# A helical minibinder against a bacterial decarboxylase

## The starting design

The starting design was a 74-residue helical minibinder set against a bacterial decarboxylase.

Target sequence: MPYYVFKITQPNPMIKNLDMQQACEAYPEARELARSLRAQQEPGDKAIVKIVFAASLLEAEENLHETREKPILMEWEK

Starting binder: SERELRRAYKRVMNQLADLTADAEEVGDEGLANYIVREMSKGRSAAFIRRMQPLIPLARRRVRRRRLALEAANQ

The predicted pose of the binder on its target:
Amino acid sequence: MPYYVFKITQPNPMIKNLDMQQACEAYPEARELARSLRAQQEPGDKAIVKIVFAASLLEAEENLHETREKPILMEWEK
Amino acid sequence: SERELRRAYKRVMNQLADLTADAEEVGDEGLANYIVREMSKGRSAAFIRRMQPLIPLARRRVRRRRLALEAANQ
């Protein structure tokens, strides 16, 4: 299951841009890339570098948009 | 249930990744390196059970350090 390294920008309060940089197989690799990207950012660069552990790029993007699996409670909860 | 366990594992790993970055931000490299080492120990129910109670403790440690750094800047 890969670790996705993203650069995230938010040009206005309604829009979040997700820019996938690399999918890494190991967390230390993703950590080093993220640290390198943050170190290269210039003072005006407001992009956030984040690592997401997910089964796919689509799942990672859903997680970053704060989409989450909703429990199906009514049919199973009784 | 296998589905719930896999979901919990993904949640824990994402929380640990976020904590690593937070620890680095406040200069707590010891905590960051500890978390990274734990993340390499593989996917198991035992790992999840061990890590889940540690996450709130690590968050409090990061919060205290962040507050101390802010106070030093006043």

Binder helix 1 lay across the target's strands, with Tyr9, Lys10, Met13 and Asn14 gathered around target Phe53. Farther along, binder Ala17 and Thr20 met Tyr27 on a target helix, as did Val36 and Met39 from binder helix 2. Binder Glu24 and Glu29 formed salt bridges with target Arg31 and Arg35.

All structures here were computed, so every effect on binding is a prediction, not a measurement. Each variant carried one or more swaps in the binder and was compared with the parent, the best design up to that point.

## Helix 3 and the surroundings of target Phe53

R60A shortened a helix 3 arginine that made no steady contact with the target. The variant ranked level with the parent. Ala60 was equally uninvolved, and although binder Thr20 slipped off target Tyr27, there was no evident cost.

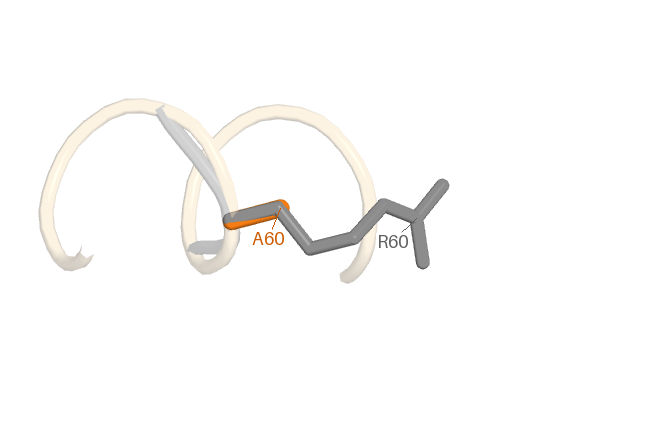
R60A, with the old binder laid onto the new pose and no target residue near enough to draw; close-ups show old side chains in gray, new ones in orange and target residues in blue. In every panel, a dashed line is a polar contact in that particular model; some don't hold up in repeat predictions, and the text doesn't count them.

N14V replaced a helix 1 asparagine that lay against target Phe53 and hydrogen-bonded to its backbone. Predicted binding was far weaker, and no reliable pose emerged. Valine has no side-chain amide to pair with a strand's backbone and is branched close to the helix, so it probably removed an anchor while also fitting poorly.

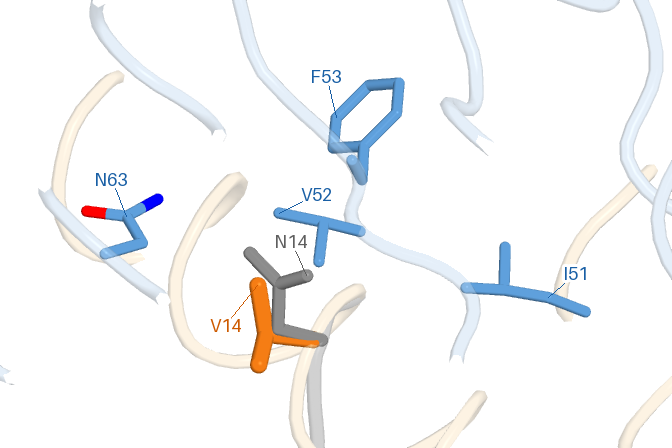
N14V laid onto the parent's pose, beside target Ile51, Val52, Phe53 and Asn63.

K10Q changed a helix 1 lysine that touched target Met1 and Phe53 and formed a salt bridge with Glu59. This variant scored above the parent and took its place. Gln10 kept the packing and hydrogen-bonded to both target Glu59 and the Phe53 backbone, while binder Thr20 lost touch with Tyr27. An amide can both donate and accept hydrogen bonds, which may have suited this spot better than a positive charge.

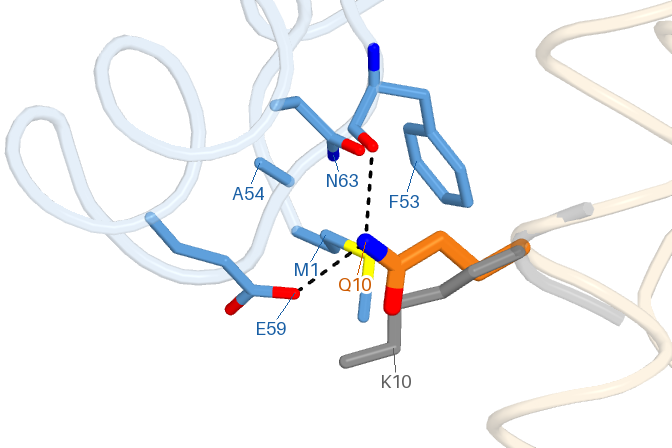
K10Q among target Met1, Phe53, Ala54, Glu59 and Asn63.

A17M lengthened a helix 1 residue that had touched only target Tyr27. Predicted affinity increased, and the swap was carried forward. Met17 reached target Tyr3, Tyr27, Ile51, Val52 and Phe53, apparently filling a hydrophobic hollow between helix and strands. The pose shifted: binder Asp18 paired with target Lys50 and binder Pro56 met target Trp76, while binder Glu29 and Asn33 lost their bonds to target Arg31.

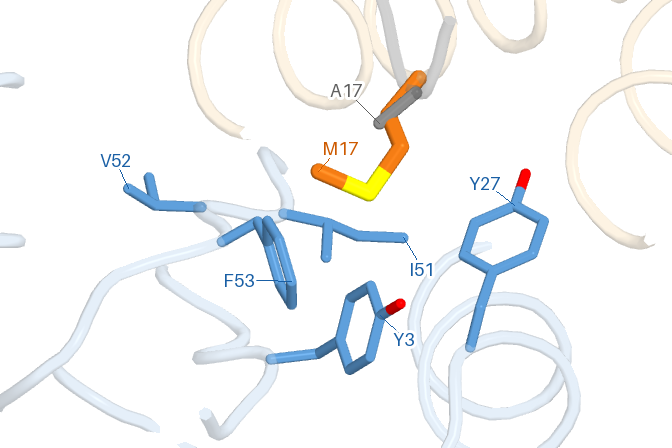
A17M with target Tyr3, Tyr27, Ile51, Val52 and Phe53.

## Helices 2 and 3 and the hydrophobic hollow

R65L swapped a helix 3 arginine that had no lasting target contact. Predicted binding was essentially unchanged. Leu65 also stayed clear of the target, and the contact between binder Pro56 and target Trp76 disappeared without apparent penalty.

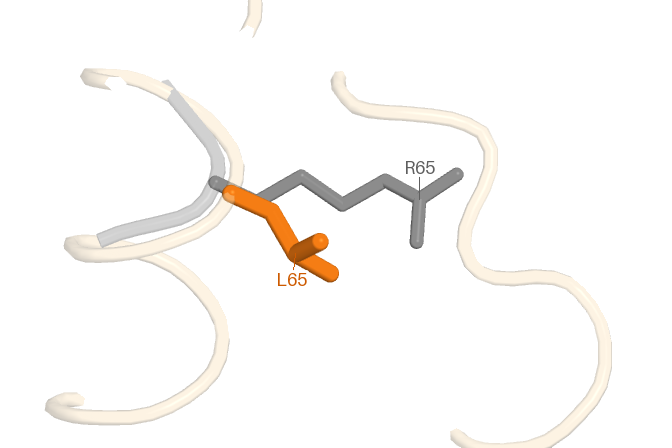
R65L, with no target residue near enough to draw.

N33D put a negative charge on helix 2, where the asparagine only grazed target Arg31. The variant scored on a par with the parent. Asp33 likewise just brushed the arginine, perhaps too loosely for the charge to count, and binder Pro56 again left target Trp76.

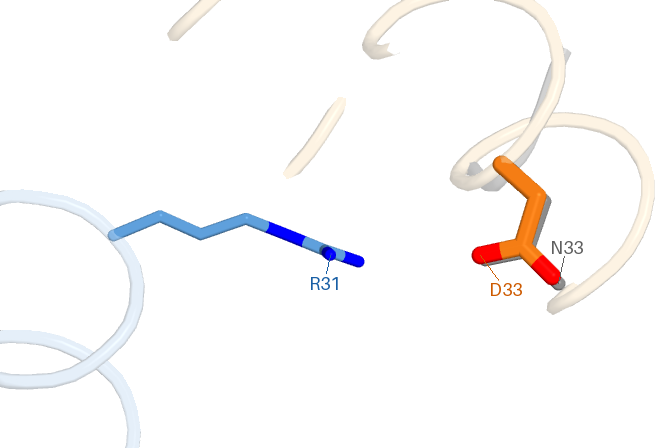
N33D near target Arg31.

R59Q/R63L altered helix 3, where Arg59 rested on target Leu73 and Trp76 and Arg63 had no steady partner. The ranking hardly moved. The pose shifted, neither new residue held on to the target, and binder Pro56 lost its contact too. This suggested that the Trp76 region contributed little.

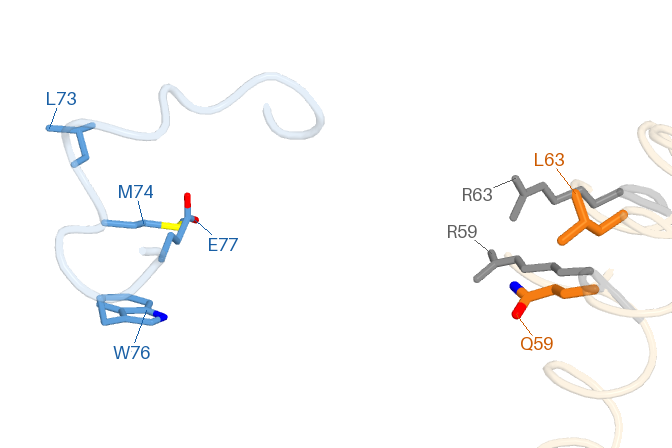
R59Q/R63L with target Leu73, Met74, Trp76 and Glu77.

M17I placed a shorter, branched side chain where methionine spanned target Tyr3, Tyr27 and Ile51 through Phe53. Predicted affinity stayed about the same, so methionine remained. Ile17 retained target Tyr3, Tyr27 and Ile51 but missed Val52 and Phe53, and binder Asp18 and Pro56 lost their partners. Partly filling the hollow seemed to be enough.

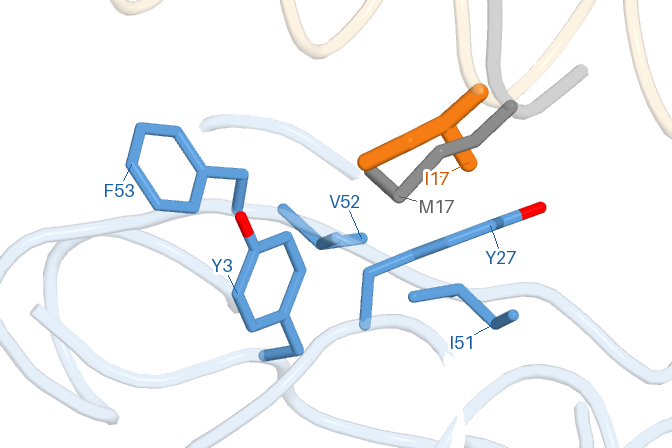
M17I with target Tyr3, Tyr27, Ile51, Val52 and Phe53.

E29M removed the charge from a helix 2 glutamate that by now only skimmed target Arg35. The variant ranked alongside the parent. Met29 hardly met the arginine either, consistent with a peripheral position. In the shifted pose, binder Glu24 stopped packing against target Arg35 and binder Pro56 left target Trp76.

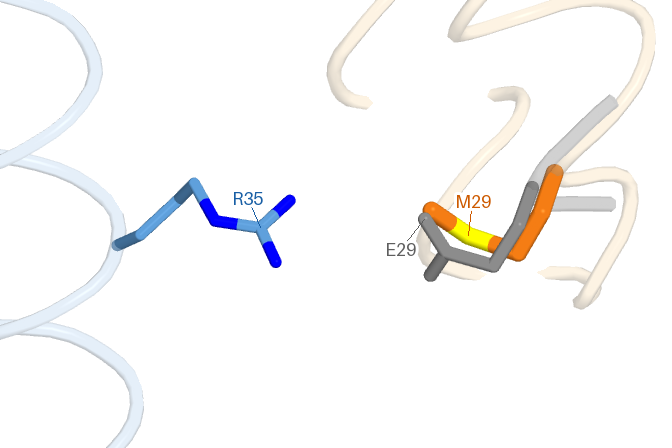
E29M near target Arg35.

R59M returned to the helix 3 arginine lying on target Leu73 and Trp76. It scored far below the parent and yielded no trustworthy pose. The contacts did not explain this, since the variant containing Gln59 had given up the same packing without harm.

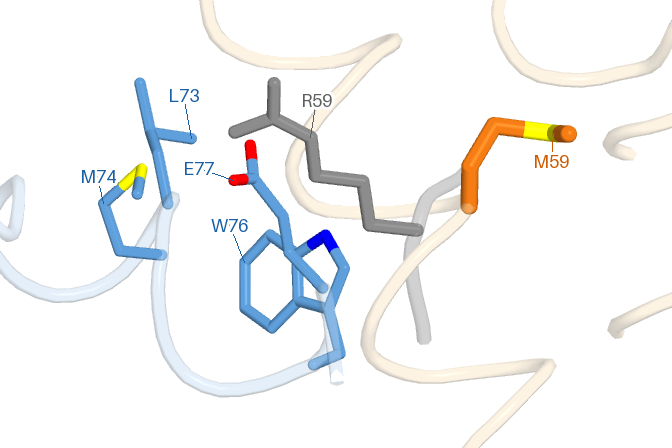
R59M laid onto the parent's pose, beside target Leu73, Met74, Trp76 and Glu77.

## The middle of helix 1 and target Tyr27

M17P/V36A changed both the methionine in the hollow and a helix 2 valine that sat against target Tyr27 and Arg31. The pair was predicted to weaken binding sharply. Ala36 kept the valine's partners, but Pro17 reached only target Tyr27 and Ile51. The pose moved, binder Asn14 lost its hydrogen bond to the target backbone, and binder Arg6 and Gln10 left target Met1. Proline disrupts helices and was the likelier cause, though this variant could not separate the swaps.

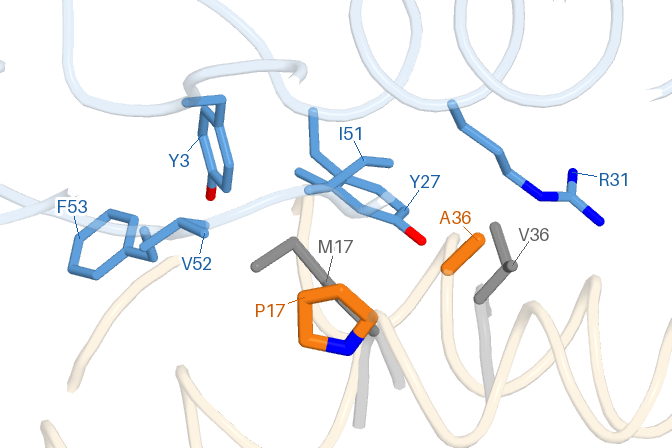
M17P/V36A with target Tyr3, Tyr27, Arg31, Ile51, Val52 and Phe53.

Q15N/D18G altered helix 1 at Gln15, which had no steady target contact, and Asp18, which paired with target Lys50. The variant ranked far lower, with no dependable pose. The Ile17 variant had tolerated losing that salt bridge, so charge alone was an unlikely explanation. Glycine and asparagine both favor helices less than the residues they replaced, and either or both may have loosened helix 1.

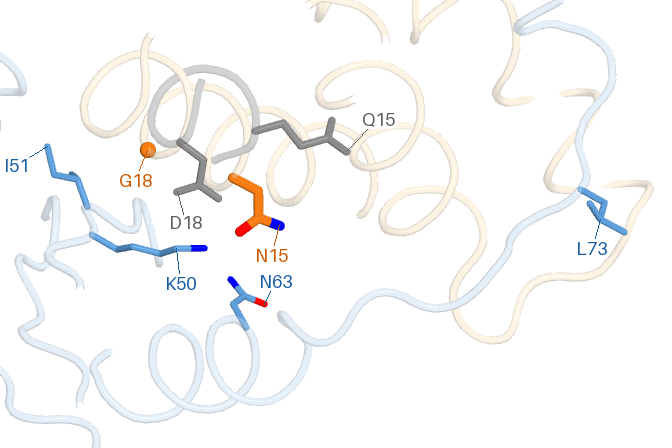
Q15N/D18G laid onto the parent's pose, beside target Lys50, Ile51, Asn63 and Leu73.

T20I/P56K replaced a helix 1 threonine in faint contact with target Tyr27 and Arg31, along with the helix 3 proline on target Trp76. Predicted binding was stronger, and this variant became the parent. Ile20 settled against target Tyr27, while Lys56 found no steady partner. Binder Asn33 regained its hydrogen bond to target Arg31, and binder Arg6 and Gln10 left target Met1. Better nonpolar packing on the tyrosine or a more regular helix 3 could have helped, but neither swap was tested alone.

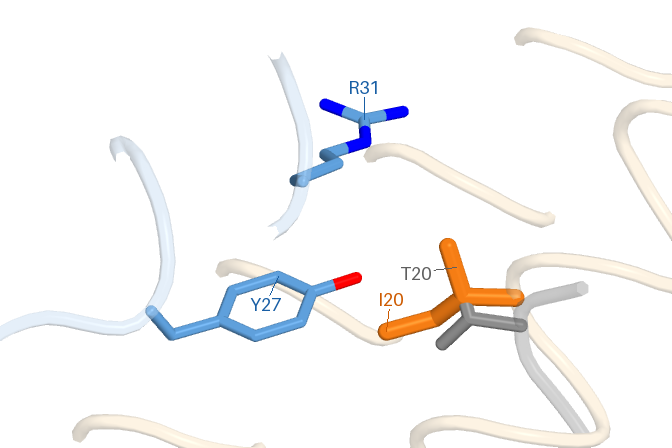
T20I with target Tyr27 and Arg31.

## The target's arginines and the neighboring hollow

N33D was tried on this parent, in which the asparagine hydrogen-bonded to target Arg31. Predicted affinity held steady, and the swap was not kept. Asp33 formed a salt bridge with the same arginine, apparently trading one polar interaction for another of similar worth.

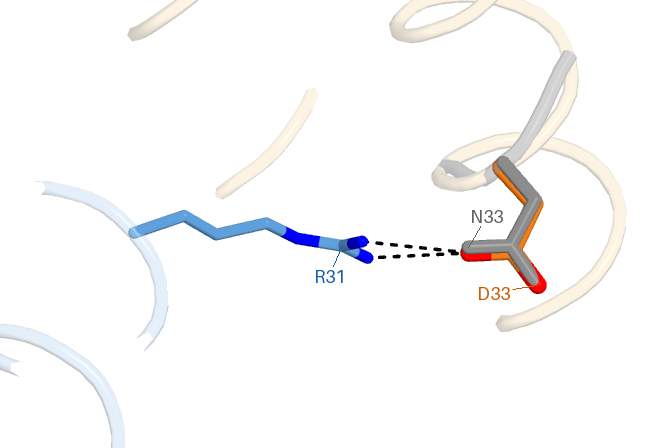
N33D beside target Arg31.

E24N shortened and neutralized a helix 1 glutamate that formed salt bridges with target Arg31, Arg35 and Arg38 and packed against Arg35. Predicted affinity decreased steeply. Asn24 barely reached target Arg31, while binder Glu29 lost its bridge to Arg35 and binder Asn33 its bond to Arg31. The glutamate's charge and reach probably held this whole polar network together.

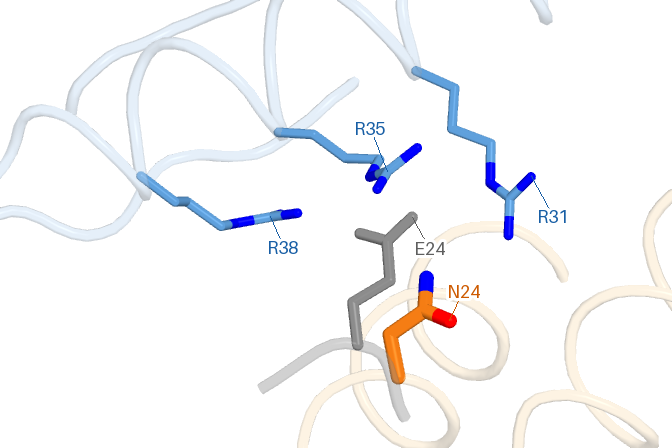
E24N facing target Arg31, Arg35 and Arg38.

M17P on its own replaced the methionine nestled among target Tyr3, Tyr27 and Ile51 through Phe53. The variant scored far below the parent. Pro17 again touched only target Tyr27 and Ile51, and in the shifted pose binder Asn14 came away from target Phe53 altogether and binder Glu24 stopped packing on Arg35. New contacts from binder Glu29 to target Arg31 and binder Met39 to target Tyr3 did not compensate. Proline alone was therefore enough to do the damage, probably because it lacks a backbone NH and distorted the helix near Asn14.

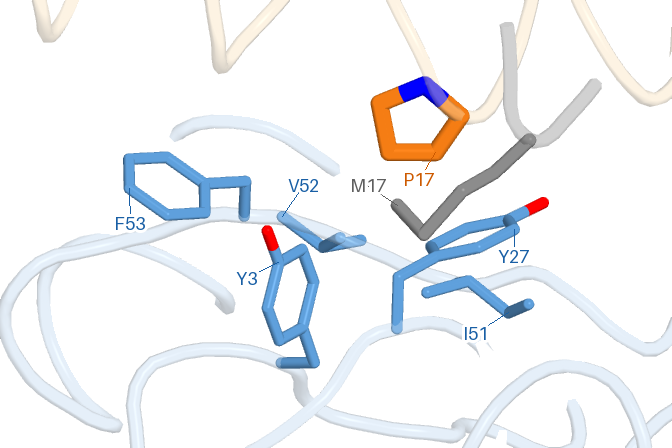
M17P with target Tyr3, Tyr27, Ile51, Val52 and Phe53.

## The interface as a whole

The best design carried K10Q/A17M/T20I/P56K. It ranked far higher than the starting design, and its interface was predicted with confidence.

Final binder: SERELRRAYQRVMNQLMDLIADAEEVGDEGLANYIVREMSKGRSAAFIRRMQPLIKLARRRVRRRRLALEAANQ

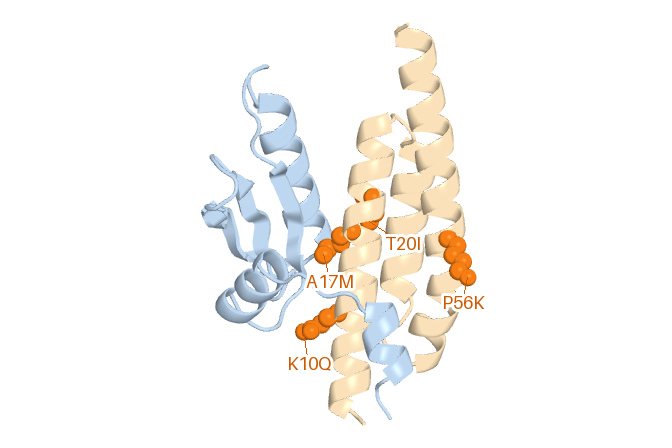
The final complex, with the target in pale blue, the binder in pale orange and side chains that differ from the start as orange spheres.

The predictions favored an intact helix 1 with a nonpolar center and polar anchors on either side. Binder position 17 called for a sizable hydrophobic side chain, methionine or isoleucine, among target Tyr3, Tyr27 and Ile51. Binder Tyr9 and Met13 covered target Phe53, and binder Ile20, Val36 and Met39 covered target Tyr27, though their individual contributions were not isolated.

On one side, the predictions preferred amides: binder Asn14 for the target's Phe53 backbone and binder Gln10 for target Glu59. On the other, they favored the long, negatively charged binder Glu24 facing target Arg31, Arg35 and Arg38. Charge at binder positions 29 and 33 mattered little in the variants tried, as did most helix 3 arginine swaps.

The changes to avoid, by these predictions, were valine at binder position 14, proline at 17, asparagine at 24, the combination Q15N/D18G and, for reasons that remained unclear, methionine at 59.